A tryptophan on one strand of the target, a DUF1508 domain-containing protein from Micrococcaceae, stands out in a site of aromatic side chains and charged loops. The binder was a 73-residue minibinder that met this site with two helices. All structures and binding outcomes here were predicted by computer, and none was measured.

Target sequence: MKFEVADRGQGPSWWLSENGELLAWPGRYFASMAFAEREAAAFKAAAANATFEIFRSSEGWRWRAVQPVDYCMAYSPGAFTRPAQARKAGREIRHKVQHAVGP

Starting binder sequence: SREKIIRRFFKDFGPQRIKDGKDLLKRKKRALAALEKAGDPKDAKEIEKIKEAIANIKHEIKSYKKQVKLAKQ

The predicted pose of the binder on its target:
């Protein structure tokens, strides 16, 4: 599991990946690479104490990580067919992301 | 592909992300004004962080509007 901080044509952002699969991202682009790196580090540091919510979208179920003051740090990049799959994916990120490589 | 994932994300959540961004911007501007009015030198780092966050939120809102427009095409 590793962080990538990059601008891939749409602006600076961060992505969490494992085995070629995107696992998490902030759902936004930042003004600078430095800001994106700080936000990725903030998510890594805060994830264990964040609320991981599951919610329904038009494409299926997603998870999002929310700070106690209604600030969303990260989203699942895609949707899941069942809510249990989204919940499991979010729990794995919450548990593992502190050990990810980078940012 | 990452581009397809991102496009579908903004199609699904773009309008809500714009609204949430505008609401967050208002809260950050209020917080900044309160700290500047108080004038406590201990708040200098927090003021700098909020100013940077405000600039980033403005950029995010512009990006969301662009991405929502592209996702509808």
């Amino acid at each position: 599991m590793k962080f990538e901080v990059a601008d891939r044509g749409q602006g600076p952002s961060w992505w969490l990946s494992e085995n070629g699969e995107l696992l998490a991202w902030p759902g936004r682009y930042f003004a600078s690479m430095a800001f994106a790196e700080r936000e990725a580090a903030a998510f890594k540091a805060a994830a264990a104490n964040a609320t991981f919510e599951i919610f329904r979208s038009s494409e299926g179920w997603r998870w999002r990580a929310v700070q106690p003051v209604d600030y969303c740090m990260a989203y699942s990049p895609g949707a899941f067919t069942r809510p249990a799959q989204a919940r499991k994916a979010g729990r794995e990120i919450r548990h593992k992301v502190q050990h990810a490589v980078g940012p | 592909s990452r581009e397809k994932i991102i496009r579908r994300f903004f199609k699904d959540f773009g309008p809500q992300r714009i609204k949430d961004g505008k609401d967050l911007l208002k809260r950050k501007k209020r917080a900044l004004a309160a700290l500047e009015k108080a004038g406590d030198p201990k708040d200098a780092k927090e003021i700098e962080k909020i100013k940077e966050a405000i600039a980033n939120i403005k950029h995010e809102i512009k990006s969301y509007k662009k991405q929502v427009k592209l996702a509808k095409q």

## Trial 1: positions 23 and 49

D to A at position 23 and K to A at position 49 left computed binding about level with the start, which remained the best design so far. Neither binder position held a lasting contact before or after, which probably explains the tolerance.

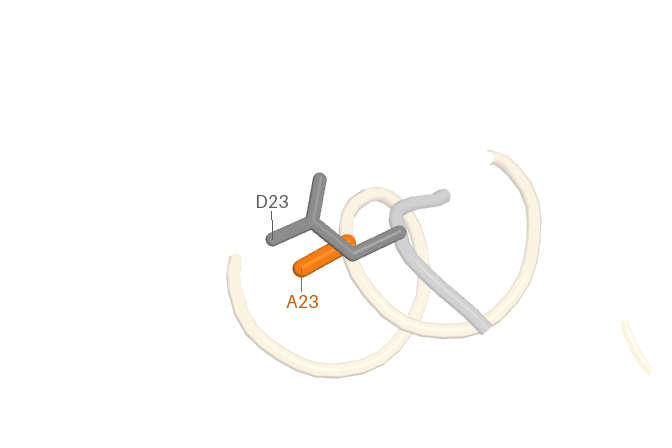
D to A at position 23, with the old side chain gray and the new one orange; target residues, blue in close-ups, are too distant to appear here. Here and below, any dashes link polar atoms that lie close in one sampled model; some don't hold up in repeat predictions, and the text doesn't count them.

## Trial 2: positions 5 and 52

With I to E at position 5 and E to M at position 52, the binder was predicted to bind more weakly. Its I5 had rested on target P77, while E52 had touched target F35 and formed a salt bridge with R38. The variant could not be placed reliably, so either the lost hydrophobic contact or the lost charge pair could have been responsible.

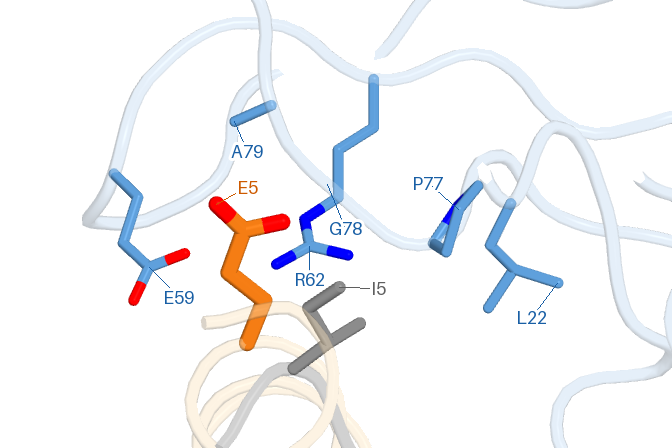
I to E at position 5, near target L22, E59, R62 and P77.

## Trial 3: positions 9 and 12

F to Y at position 9 plus D to N at position 12 was computed to be highly unfavorable. Binder F9 had nestled against target W25, G27 and Y75, and D12 had hydrogen-bonded to target S57 and S58 and paired with R62. No dependable binding mode emerged. A hydroxyl may fit poorly among those rings, and an amide cannot form a salt bridge, but the two effects were not separated.

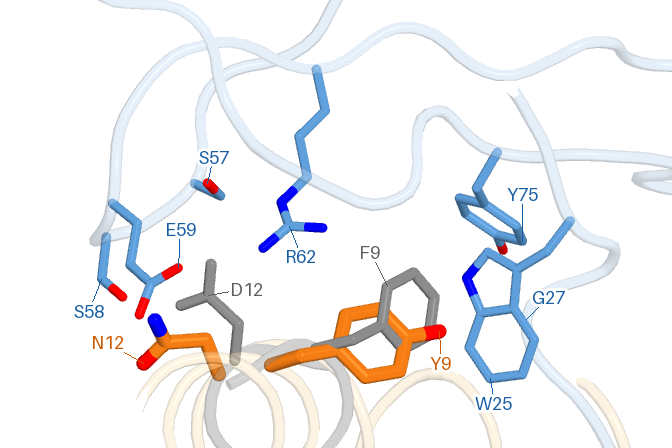
F to Y at position 9 and D to N at position 12, overlaid on the earlier pose with target W25, S57, S58, R62 and Y75.

## Trial 4: position 56

N to E at position 56 improved the modelled interface and was carried forward. On the second helix, asparagine had touched target F35 and hydrogen-bonded to the backbone of A31. Glutamate kept only the F35 contact, while binder Y64 gained a hydrogen bond to the target's G27 backbone. The local contacts did not readily explain the gain.

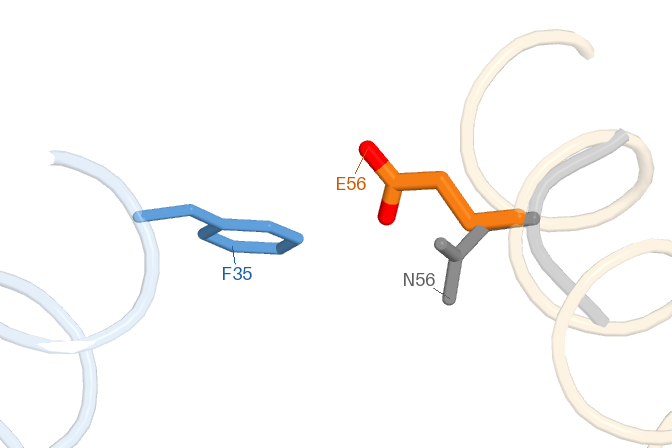
N to E at position 56 beside target F35, with the old binder overlaid on the new pose.

## Trial 5: positions 12 and 17

After D to T at position 12 and R to M at position 17, computed binding went down. Threonine still touched target E59 but gave up the hydrogen bonds to S57 and S58 and the salt bridge to R62. Methionine removed a positive charge near target R28 and lay against G27. Losing the aspartate's polar network was a plausible cause, though neither substitution was tested alone.

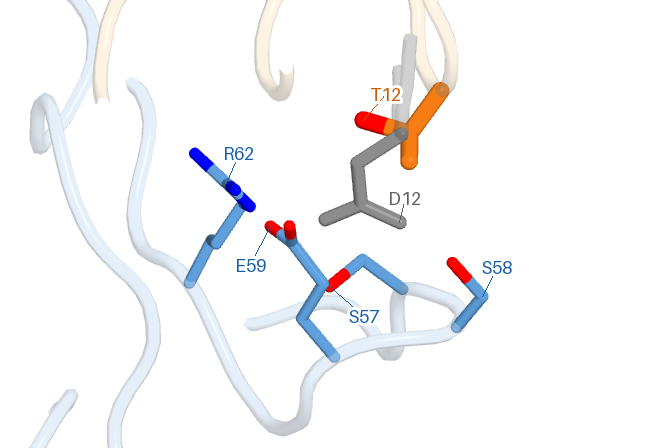
D to T at position 12, with target S57, S58, E59 and R62.

## Trial 6: position 17

R to I at position 17 was predicted to be damaging. Isoleucine removed the like-charge pairing with target R28 and contacted Y75, but binder Y64 lost its hydrogen bond to target G27. Relieving an apparent repulsion was not enough, perhaps because a side chain branched so near the backbone suited this helical position poorly.

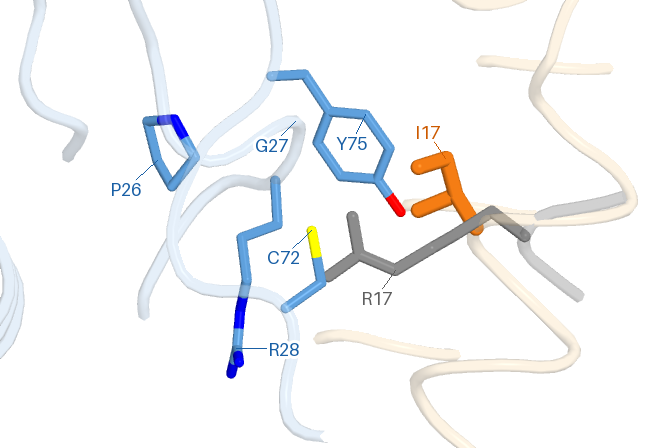
R to I at position 17, among target P26, G27, R28 and Y75.

## Trial 7: position 28

K to Y at position 28 made the modelled interface deteriorate sharply. The binder's lysine had no persistent partner on the target, and the variant's placement was uncertain, so the contacts left this result unexplained.

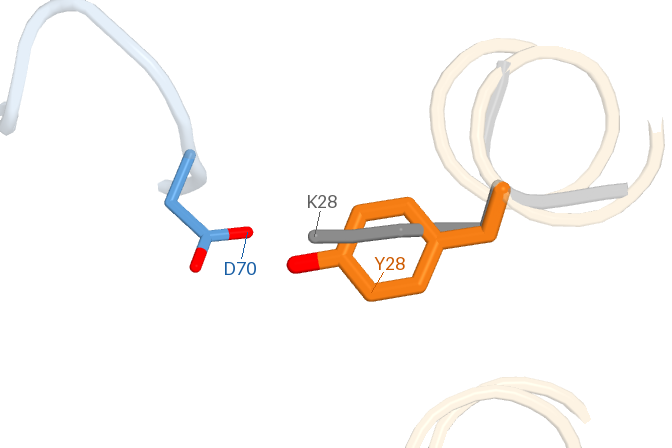
K to Y at position 28, overlaid on the earlier pose near target D70.

## Trial 8: positions 56 and 60

E to G at position 56 together with E to V at position 60 was computed to be favorable, and both entered the best design so far. Glycine lost the contact with target F35, and valine only grazed target R28, where glutamate had formed a salt bridge. These losses offered no clear reason for the gain. In a pair like this, one substitution can hide the cost of the other.

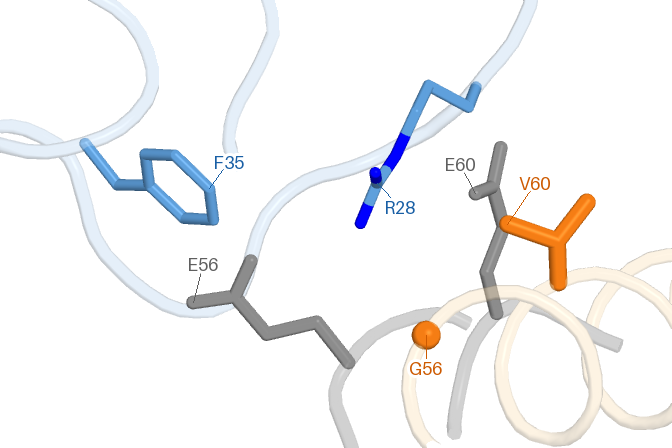
E to G at position 56 and E to V at position 60, with target R28 and F35.

## Trial 9: positions 13 and 64

The variant with F to I at position 13 and Y to D at position 64 was predicted to bind more tightly, and both substitutions were kept. Isoleucine preserved the contacts with target F55 and Y75 and added R62. Aspartate merely brushed target G27, whose backbone now hydrogen-bonded to binder R17 in place of Y64. Binder V60 also settled against target R28. Smaller side chains may have let the helices seat better, though neither could be credited separately.

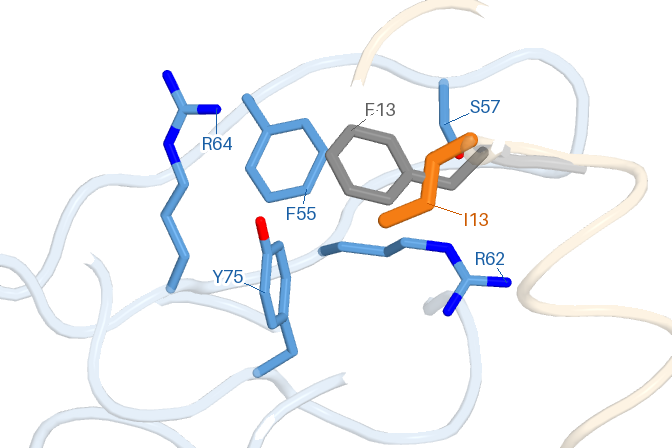
F to I at position 13, facing target F55, S57, R62 and Y75.

## Trial 10: positions 10 and 27

F to R at position 10 and R to D at position 27 sent computed binding steeply down. Binder F10 had leaned on target W25, and binder R27 had formed a salt bridge with target D70. Neither replacement found a stable partner, and the binder shifted, pulling its I6 off W25 and its F9 off Y75. Both the lost ring and the reversed charge probably carried a cost.

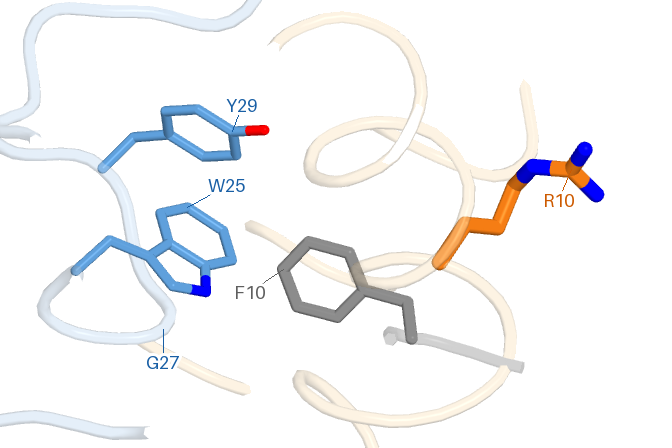
F to R at position 10, with target W25, G27 and Y29.

## Trial 11: position 24

L to D at position 24 was computed to be unfavorable. Leucine had lain against target D70, whereas aspartate held no contact, likely because it replaced a nonpolar surface with a negative charge near another acid.

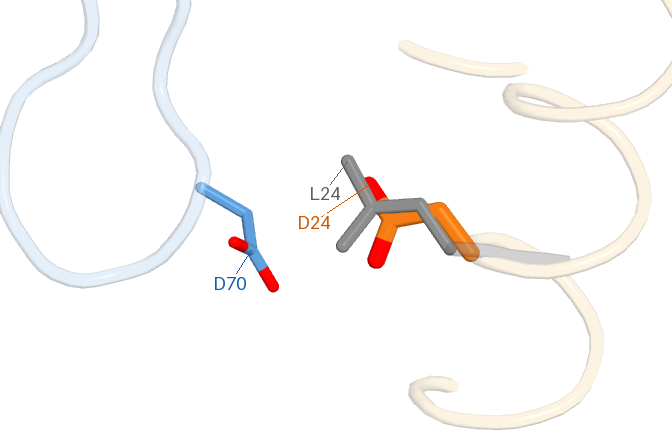
L to D at position 24, beside target D70.

## Trial 12: position 56

G to E at position 56 was predicted to be strongly advantageous, giving a new best design so far. Where glycine had made no lasting contact, glutamate lay along target F30 and F35 and hydrogen-bonded to the A31 backbone. Binder L24 and K28 also engaged target V69. Glutamate's methylene groups can cover aromatic rings while its tip accepts a hydrogen bond, which may explain the fit. In hindsight, the gain in trial 8 probably came from V60 despite the glycine.

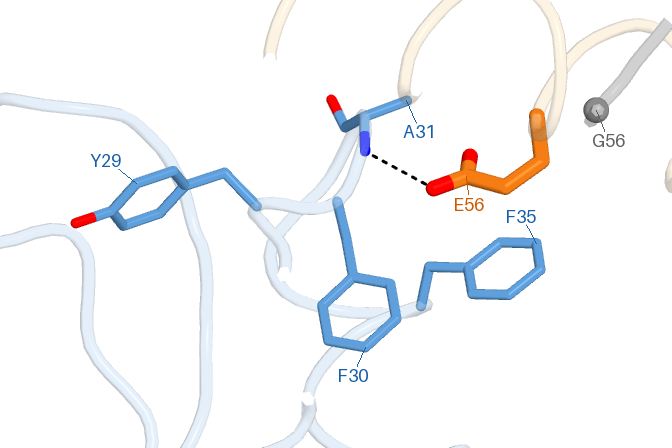
G to E at position 56, with target Y29, F30, A31 and F35.

## Trial 13: positions 17 and 59

R to L at position 17 with H to F at position 59 was predicted to be tolerated, with no real gain, and was not kept. Leucine exchanged hydrogen bonds to target G27 and Y75 for nonpolar contact with Y75. Phenylalanine lost histidine's hydrogen bond to the target's F30 backbone but still covered F30 and A31, suggesting that either ring could serve.

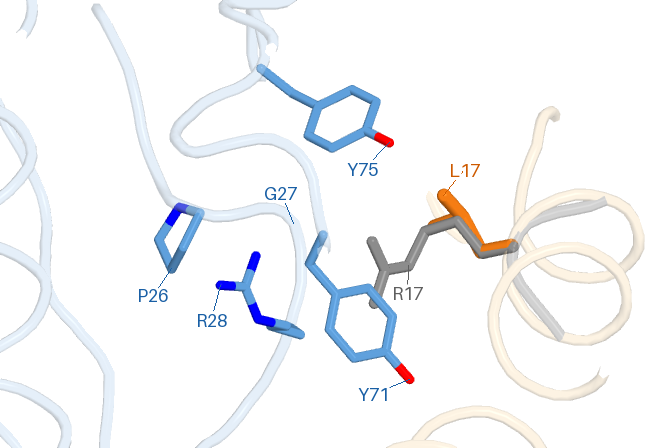
R to L at position 17, near target G27, R28, Y71 and Y75.

## Trial 14: position 56

With E to T at position 56, the design was predicted to bind far more weakly. Threonine lost the hold on target F30, A31 and F35 and only skimmed R28 and Y71, while binder F10 left target Y29. Like asparagine and glycine, it was probably too short to do glutamate's whole job.

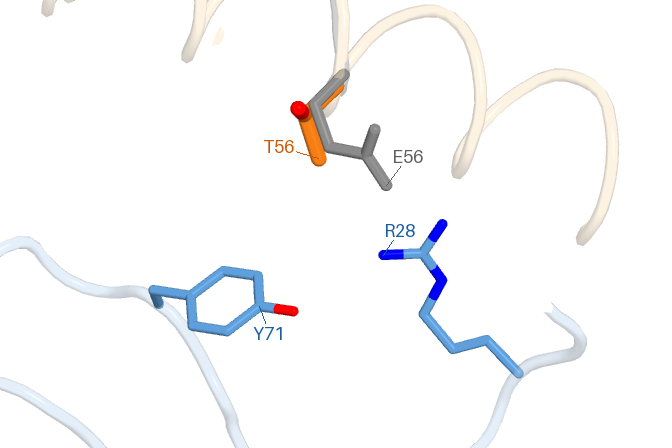
E to T at position 56 near target R28 and Y71, with the old binder overlaid on the new pose.

## Trial 15: positions 59 and 60

H to S at position 59 and V to D at position 60 caused a large deterioration in the modelled interface. Serine no longer reached target F30 and A31. Aspartate traded valine's contacts with target R28 and Y71 for a salt bridge to R28. That charge pair apparently could not make up for the packing lost across both positions.

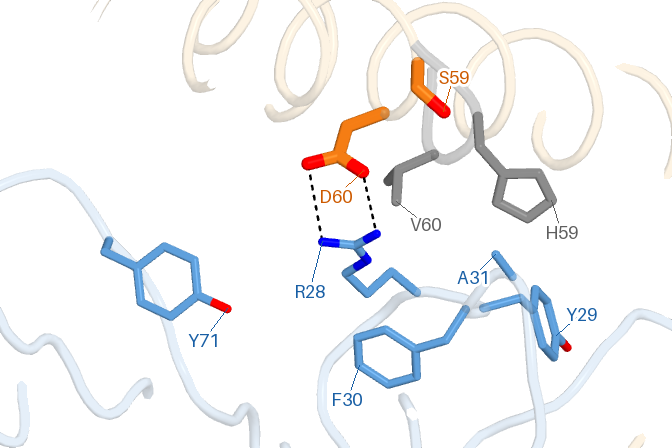
H to S at position 59 and V to D at position 60, with target R28, F30, A31 and Y71.

## Trial 16: positions 9 and 13

F to I at position 9 combined with I to W at position 13 was predicted to be severely damaging. Binder F9 had fitted among target W25, G27, Y75 and P77, and I13 against target F55 and Y75. The variant had no trustworthy placement, so a gap at position 9 and crowding at position 13 remained only possibilities.

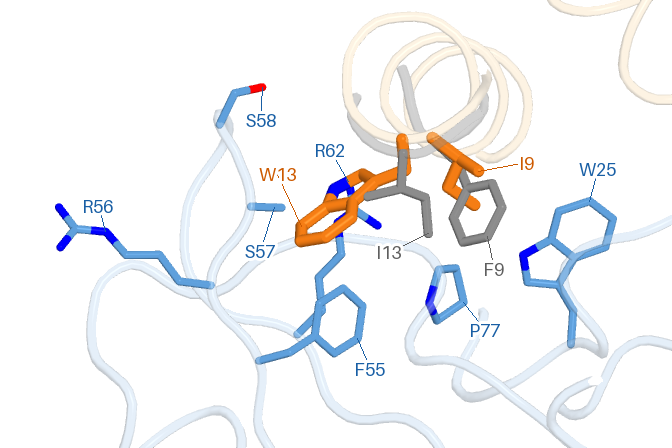
F to I at position 9 and I to W at position 13, overlaid on the earlier pose with target W25, F55, R62 and P77.

## Trial 17: position 17

R to L at position 17, this time alone, left computed binding essentially unchanged, and arginine stayed. Leucine again rested on target Y75 without the hydrogen bonds to G27 and Y75. The new packing and relief of repulsion from target R28 may have balanced that loss.

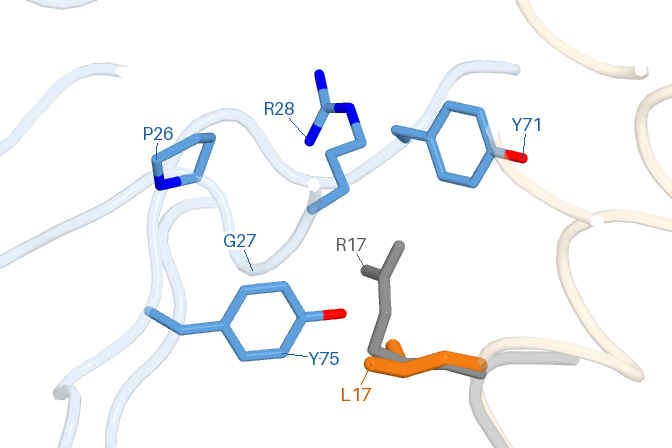
R to L at position 17, with target P26, G27, R28, Y71 and Y75.

## The overall best design and what the target wants

The design from trial 12 was the best overall and was predicted to bind far more tightly than the start, with a confidently modelled interface. It carried F to I at position 13, N to E at position 56, E to V at position 60 and Y to D at position 64.

Final binder sequence: SREKIIRRFFKDIGPQRIKDGKDLLKRKKRALAALEKAGDPKDAKEIEKIKEAIAEIKHVIKSDKKQVKLAKQ

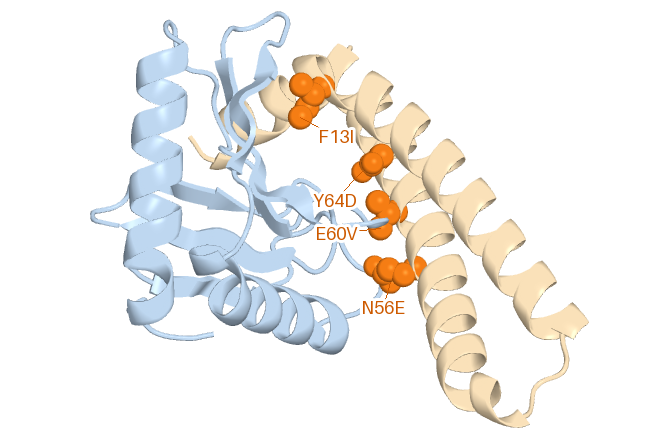
The final complex, with the target pale blue, the binder pale orange and side chains that differ from the start as orange spheres.

On the binder's first helix, the predictions favored phenylalanines at positions 9 and 10 around target W25, aspartate at 12 for target S57, S58 and R62, and isoleucine at 13 against target F55 and Y75, although all that evidence came from paired substitutions. Position 17 accepted arginine or leucine, and position 24 preferred leucine to an acid. On the second helix, they favored a long glutamate at 56 and a ring at 59 for the target patch of F30, A31 and F35, with a small hydrophobic residue at 60 against target R28 and Y71.

The predictions argued against short side chains at binder position 56, aspartate at 24, tyrosine at 28 and isoleucine at 17. They also disfavored variants that disturbed the aromatic core or gave up packing around position 60 for a salt bridge.